# Exploring a minibinder's interface with a lipocalin-like protein

The starting design is a 63-residue minibinder that lays two helices, their connecting loop and a C-terminal tail across a surface made largely of β-strands. Its target is a lipocalin-like domain-containing protein from Flavobacterium. All structures and binding effects here are inferred by computation, not observed in experiments.

Target sequence: MKVLVTIIGFFCLSTVFGQADCKWDINVTDSLGTYRETKSYLVHERIFDGKQTFLSFKLLQSNGTPILHYELIEKTKDFSKAVCFDASSRIYLQLQNGKIITLHYASSDMCSNLVQTGTAESARILAADFLFTKGSIELLRESPVILMRVKYTTETTDIILKKQLKSELTGNETSPESFFSLHLPCLDLP

Starting binder sequence: MEEKIKIRFEKVIKMSDFYENGLTPEDATDEFKEKYIKKDYKRIKSLFEFLKKNGPTNDFYLD

The two are predicted to dock like this:
Amino acid sequence: MKVLVTIIGFFCLSTVFGQADCKWDINVTDSLGTYRETKSYLVHERIFDGKQTFLSFKLLQSNGTPILHYELIEKTKDFSKAVCFDASSRIYLQLQNGKIITLHYASSDMCSNLVQTGTAESARILAADFLFTKGSIELLRESPVILMRVKYTTETTDIILKKQLKSELTGNETSPESFFSLHLPCLDLP
Amino acid sequence: MEEKIKIRFEKVIKMSDFYENGLTPEDATDEFKEKYIKKDYKRIKSLFEFLKKNGPTNDFYLD
Repeated sequence: MKVLVTIIGFFCLSTVFGQADCKWDINVTDSLGTYRETKSYLVHERIFDGKQTFLSFKLLQSNGTPILHYELIEKTKDFSKAVCFDASSRIYLQLQNGKIITLHYASSDMCSNLVQTGTAESARILAADFLFTKGSIELLRESPVILMRVKYTTETTDIILKKQLKSELTGNETSPESFFSLHLPCLDLP
Repeated sequence: MEEKIKIRFEKVIKMSDFYENGLTPEDATDEFKEKYIKKDYKRIKSLFEFLKKNGPTNDFYLD
């Protein structure tokens, strides 16, 4: 009788804080192997002076290889210059303790695509995949990321990853600094 | 190989991500969707080809 009550209480508490919260949104197995990706997660938003900038992440896993998916959307009525990635491109992540993690661009050269929207604005869309460096996943599981530096082919951009971000467009709330600690546990799923 | 990549792509394509990534339904015209789908296919194909060529090696975890 006493043991059953204690077990029930510990059961409920022990699972709430575990890795059971991370889910693959896409989970495919086929003749090419496995491909998995998380749901998109907003990590930066700036709506200012006629320009809208949205940056989102996904965690991917292709045949066991973890990958960061980086998606930038910029909307404006004005001229919008392309940004590009090539083999020299990097993402640098500064952890709360000051350590720097480097991610490497993984693909052929790619530039943002200009598309007219159904409004008076045009949009630039860049979706790109980055590889993790050795040992980086272990560090990223356990620490917030406070700053991100994105090295494009011709420019470098610094982005603060906030503790909390509420989208002005959707009202959804995210924790950009926690993206990796929230999503990297998905790599442990069967 | 090309056909196998296309089959995988058709399983993974999701348009709902637009509406969560800073786009509204009004932004997503038929022409916009077709261009996005073509670009995303090219990205997934490029990623697969890169990983196949370079394999899971220590190079993916560079210091």

On the binder's first helix, R8 forms a salt bridge with target D30, and V12 rests against target I26 and Y35. The connecting loop places L23 on target I73 and pairs D27 with target K75. The second helix runs past target V115, I125 and D129, and the tail sets F60 and Y61 against target L131 through K134.

## 1. K14R+L23F+L51Y

Predicted binding strength for K14R+L23F+L51Y is far lower than for the starting design. Originally, binder K14 forms a salt bridge with target D25 and leans on target I26, while L23 meets target I73 and L51 only grazes the surface. All three replacements are bulkier, but the variant cannot be placed reliably on the target, so the contacts do not reveal which substitution is responsible.

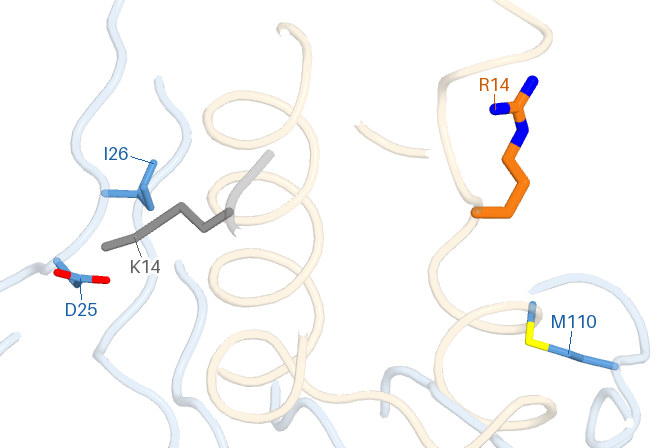
K14R overlaid on the earlier pose near target D25, I26 and M110, with the old side chain gray, the new one orange and target residues blue. In every panel, a dashed line is a polar contact in that particular model; the description keeps to bonds found in a majority of the models.

## 2. N21P

The substitution under evaluation is N21P, and the result is predicted to bind more tightly than the starting design. In the connecting loop, binder N21 hydrogen-bonds to target S40 and S56. Proline instead nestles against both serines and target L42. Nearby, binder D17 and Y19 engage target K39, and binder M15 takes over from K14 against target I26.

Proline restricts the backbone, so it may hold the loop in a useful shape while offering a nonpolar surface to the target's leucine. N21P is carried forward.

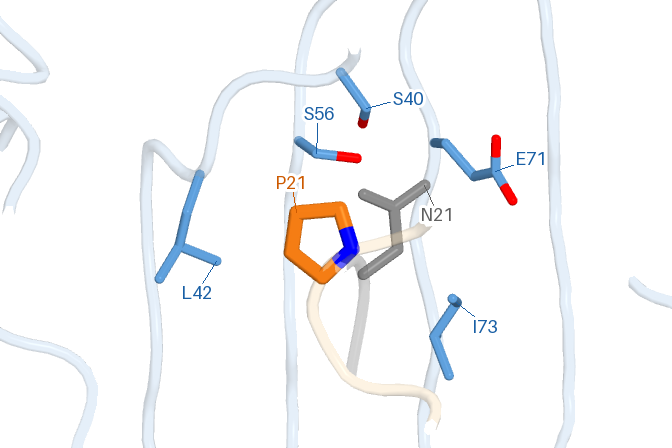
N21P with target S40, L42, S56, E71 and I73.

## 3. Y61Q

The Y61Q variant is expected to bind far worse than the best design so far. In the binder's tail, Y61 lies against target P66, F132, K134 and I137 and hydrogen-bonds to the backbone of target G135. With glutamine, no dependable bound arrangement emerges. A flexible, polar amide is probably a poor replacement for a broad ring on this largely hydrophobic patch.

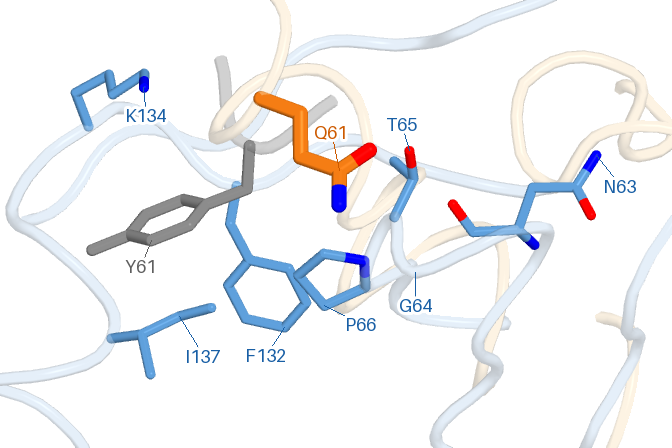
Y61Q overlaid on the earlier pose, with target residues including P66, F132, K134 and I137.

## 4. F48W

With F48W, predicted affinity falls below that of the best design so far. Binder F48, on the second helix, rests on target L32, and tryptophan does the same. The larger ring finds no additional partner, but the contacts do not explain the decline.

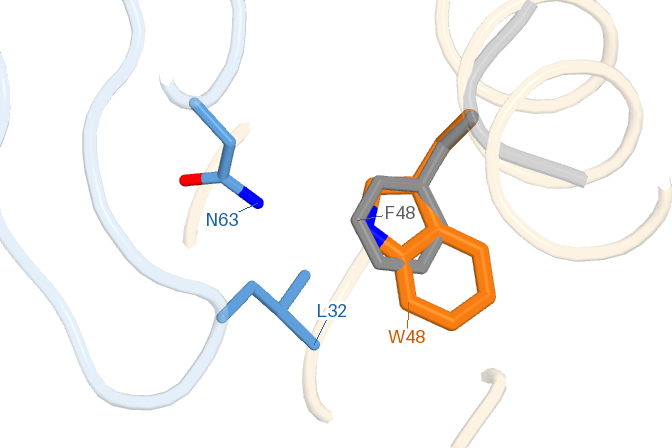
F48W beside target L32 and N63.

## 5. G22R+F60L+Y61Q

Once G22R+F60L+Y61Q is made, the modelled interaction is severely weakened relative to the best design so far. Beforehand, the backbone of binder G22 hydrogen-bonds to target K75, and binder F60 covers target H104, L131 and T133. The variant removes the rings of both F60 and Y61, and its position on the target is uncertain. Y61Q is already very damaging alone, so this says little about the other substitutions.

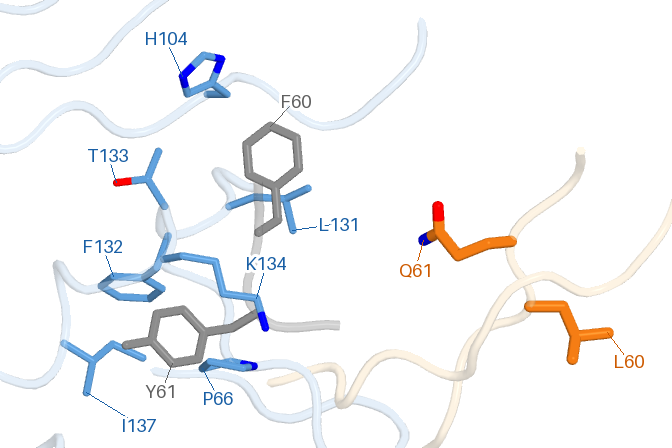
Y61Q and F60L overlaid on the earlier pose, with target P66, H104, L131 through K134 and I137.

## 6. K4G+F50W+D59N

Computed binding for K4G+F50W+D59N appears much weaker than for the best design so far. Before the change, binder K4 touches target L32, F50 sits on target A106 and S107, and D59 makes a backbone-to-backbone hydrogen bond with target K134. Glycine could loosen the first helix, or tryptophan could crowd the target loop beside the second. Without a trustworthy model of the complex, both remain guesses.

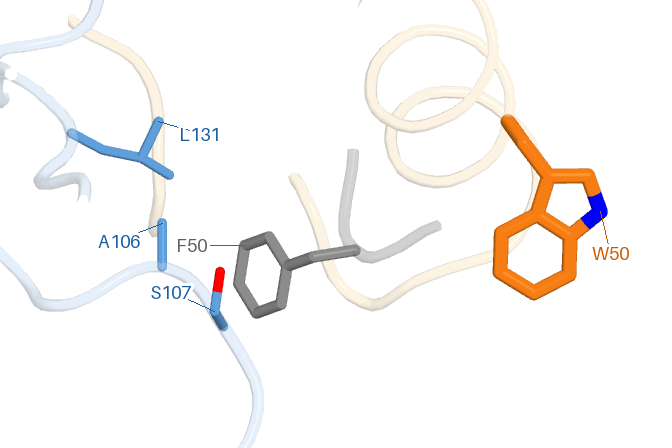
F50W overlaid on the earlier pose near target A106, S107 and L131.

## 7. Y19W

Here Y19W is evaluated, and it gives a looser predicted binder than the best design so far. Loop residue Y19 lies against target K39 and S40, whereas tryptophan only brushes target S40 and N172. Binder D17 also loses its salt bridge to target K39, and D27 its backbone hydrogen bond to target G118. The larger ring may fit poorly enough to disturb the rest of the loop.

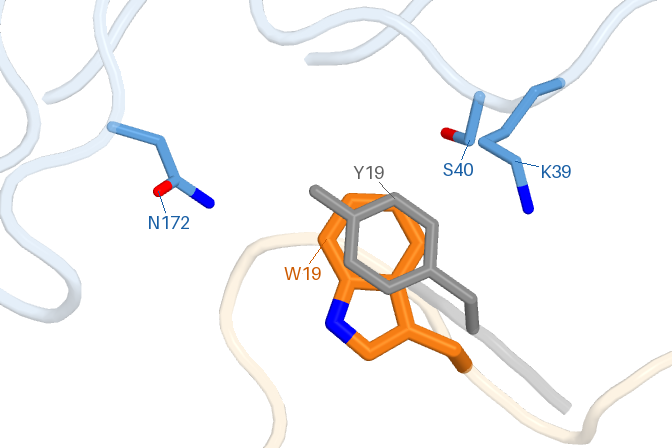
Y19W with target K39, S40 and N172.

## 8. E20D+K39R+L62I

By prediction, E20D+K39R+L62I binds worse than the best design so far. Shortening binder E20 removes its hydrogen bond to target S40 and its salt bridge to target K58, yet leaves a negative charge near target E71. Binder R39 gains a salt bridge to that glutamate, while the change at tail position 62 gives up contact with target T65.

The losses may outweigh the gain, although no substitution is isolated. Even conservative replacements alter a side chain's reach and shape.

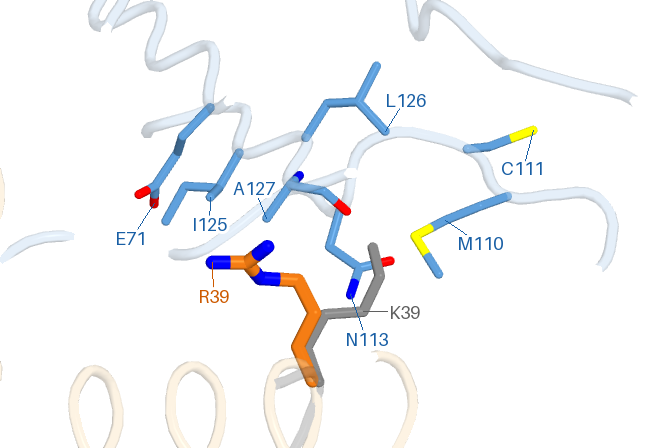
Binder K39R with target residues including E71, M110, N113 and I125.

## 9. D27P

With D27P, computed affinity drops far below that of the best design so far. Binder D27 ties the connecting loop down through a salt bridge to target K75, contact with target T117 and a backbone hydrogen bond to target G118. Proline, which has neither a charge nor a backbone NH, keeps no lasting contact. Binder Y19 and E20 lose interactions too, suggesting that the disruption spreads along the loop.

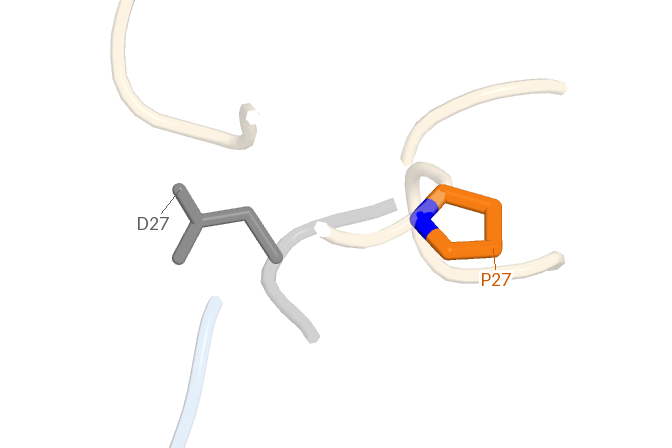
D27P with the old binder overlaid on the new pose and no target residue near enough to draw.

## 10. G22I

Once G22I is made, the predicted interaction is weaker than in the best design so far. Isoleucine preserves the backbone hydrogen bond to target K75 and adds hydrophobic contact with target F54, I73 and L169. However, the binder shifts. It forms new polar contacts elsewhere, but D17 and Y19 let go of target K39, and M15 leaves target I26. Making room for a side chain here seems to cost more than the packing returns.

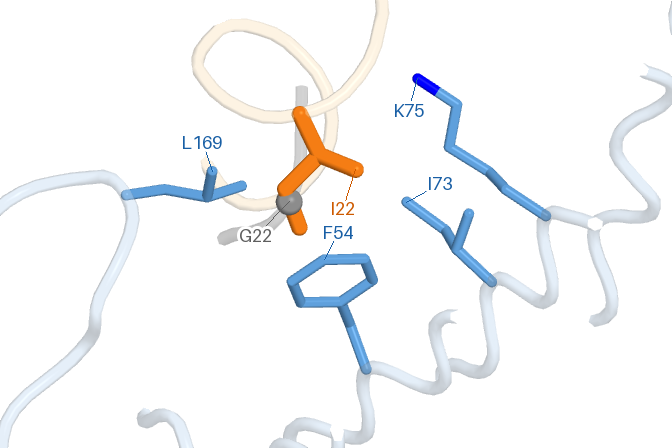
G22I with target F54, I73, K75 and L169.

## 11. P21H+D59K+F60E

Modelled binding strength for P21H+D59K+F60E is far lower than for the best design so far. Binder H21 still finds partners in target S40, Y41 and L42. In the tail, however, K59 and E60 scarcely reach target K134, and the former backbone hydrogen bond and aromatic packing are gone. A carboxylate plausibly suits target L131 poorly, but losing the loop's proline may also matter, and the effects cannot be separated.

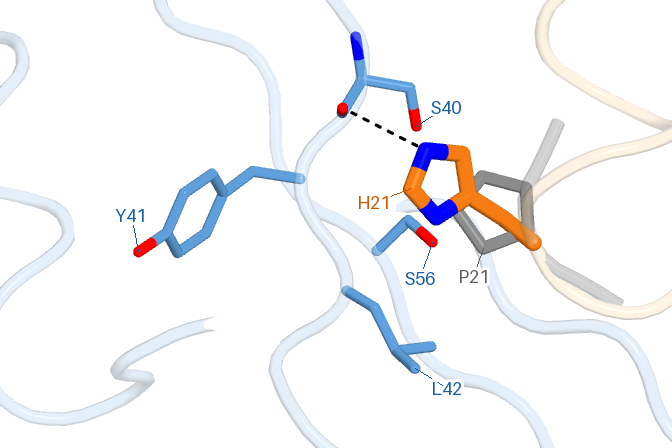
P21H with target S40, Y41, L42 and S56.

## 12. G22H

Evaluating G22H gives a binder expected to be much looser than the best design so far. Histidine contacts target L42 and F54, but the backbone hydrogen bond to target K75 disappears. As with isoleucine, binder M15, D17 and Y19 lose contacts. That such different side chains share these losses suggests the loop depends on glycine's small size or backbone freedom.

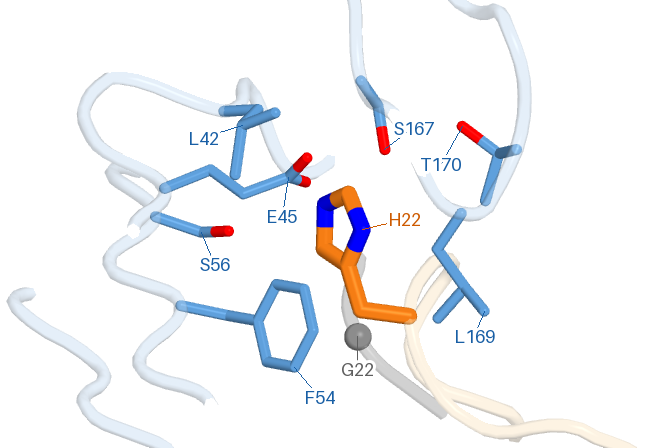
G22H with target residues including L42, F54, S56 and L169.

## 13. L23F

The L23F variant is predicted to bind much worse than the best design so far. Phenylalanine keeps the leucine's contact with target I73 and extends to target I125. Meanwhile, binder Y19 leaves target K39 and S40, and D27 loses its backbone bond to target G118. The ring may wedge the loop away from its other partners. This substitution could also have contributed to the result of variant 1.

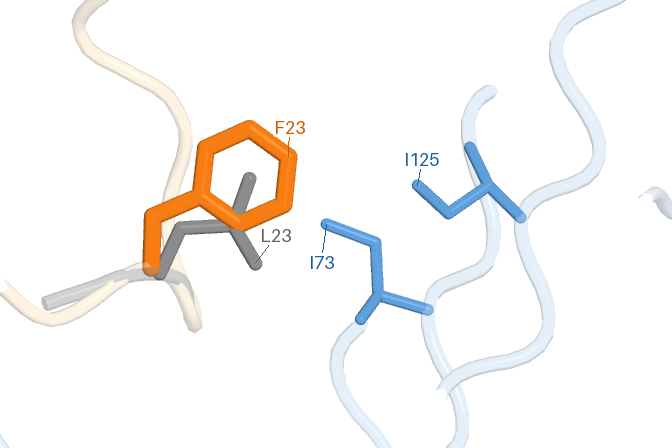
L23F beside target I73 and I125.

## 14. K39I

With K39I, predicted affinity rises above that of the best design so far. On the second helix, binder K39 touches target M110 and N113 and hydrogen-bonds to the backbone of target C111. Isoleucine retains only the contact with target N113. Elsewhere, binder R8 and E20 gain hydrogen bonds, while R43 and F60 give up some contact.

These exchanges do not clearly explain the improvement. A compact, uncharged side chain may suit the neighbourhood of target V115 and I125, avoiding the cost of drawing a charge out of water. K39I is carried forward with N21P.

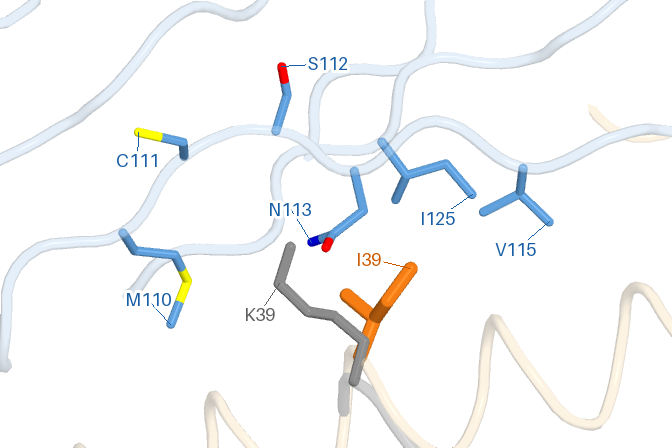
Binder K39I with target M110 through N113, V115 and I125.

## 15. R43N

Once R43N is made, the computed interaction is weakened relative to the best design so far. Binder R43 stretches from the second helix across target H69, M110, A127 and A128 and forms a salt bridge with target D129. The shorter, neutral asparagine touches target A127 and hydrogen-bonds to target D129. Binder D40 also now lies close to target E71. Reduced packing and repulsion between these acids may both contribute.

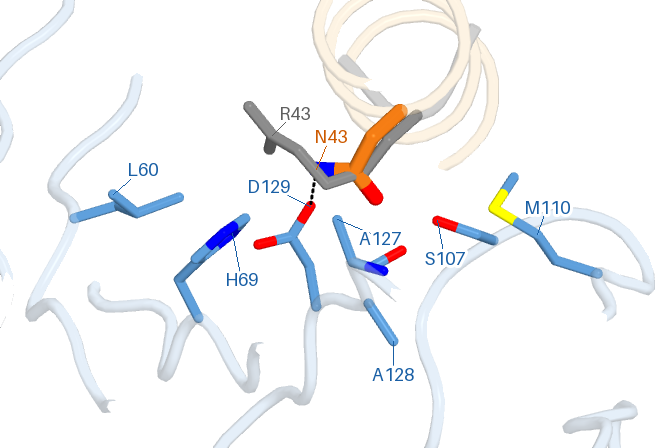
R43N with target residues including H69, M110, A127 and D129.

## 16. M15Q+D40H+R43N

Predicted binding strength for M15Q+D40H+R43N is higher than for the best design so far. Binder M15 and D40 previously only skim the target. Now Q15 hydrogen-bonds to the backbone of target N27, and H40 rests against target E71 and hydrogen-bonds to it. Binder N43 forms hydrogen bonds with target D129 and the backbone of target A127.

Because R43N alone is unfavorable, one or both of its companions must reverse the outcome. Replacing the acid facing target E71 is an attractive explanation, but D40H is not isolated from M15Q. All three substitutions are kept.

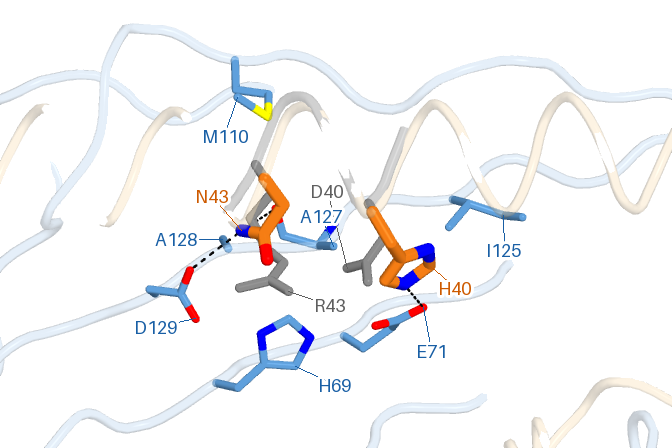
R43N and D40H with target residues including H69, E71, A127 and D129.

## The resulting design

The best design overall is variant 16, which carries M15Q+N21P+K39I+D40H+R43N and is predicted to bind far better than the starting design.

Final binder sequence: MEEKIKIRFEKVIKQSDFYEPGLTPEDATDEFKEKYIKIHYKNIKSLFEFLKKNGPTNDFYLD

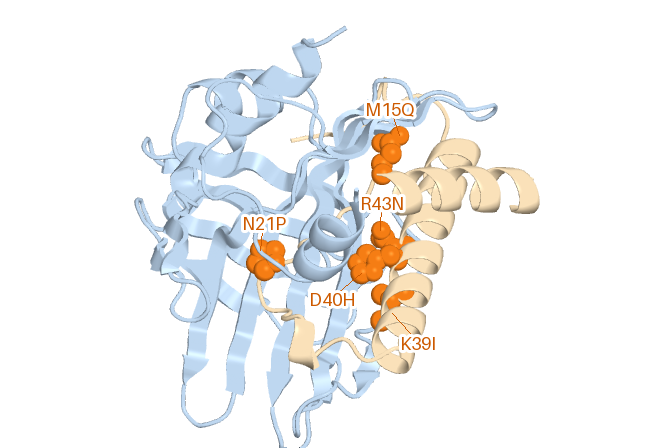
The whole final complex, with the target pale blue, the binder pale orange and side chains that differ from the start as orange spheres.

## What this target wants from a binder

The predictions favor a connecting loop with proline at 21, glycine at 22 and leucine at 23, flanked by tyrosine at 19 against target K39 and aspartate at 27 paired with target K75. In the tail, they favor an aromatic ring at 61. Binder R8, V12, F32, F50 and F60 also carry the modelled interface, though none is varied alone.

On the second helix, the predictions favor hydrophobic isoleucine at 39. They also favor hydrogen-bonding histidine at 40 and asparagine at 43, facing target E71 and D129, as a set with glutamine at 15 on the first helix.

The changes to avoid are larger side chains at binder positions 19, 22, 23 and 48, proline at 27, glutamine at 61, and R43N by itself. Across the loop, the predictions favor preserving the existing fit over adding local packing at the expense of neighbouring contacts.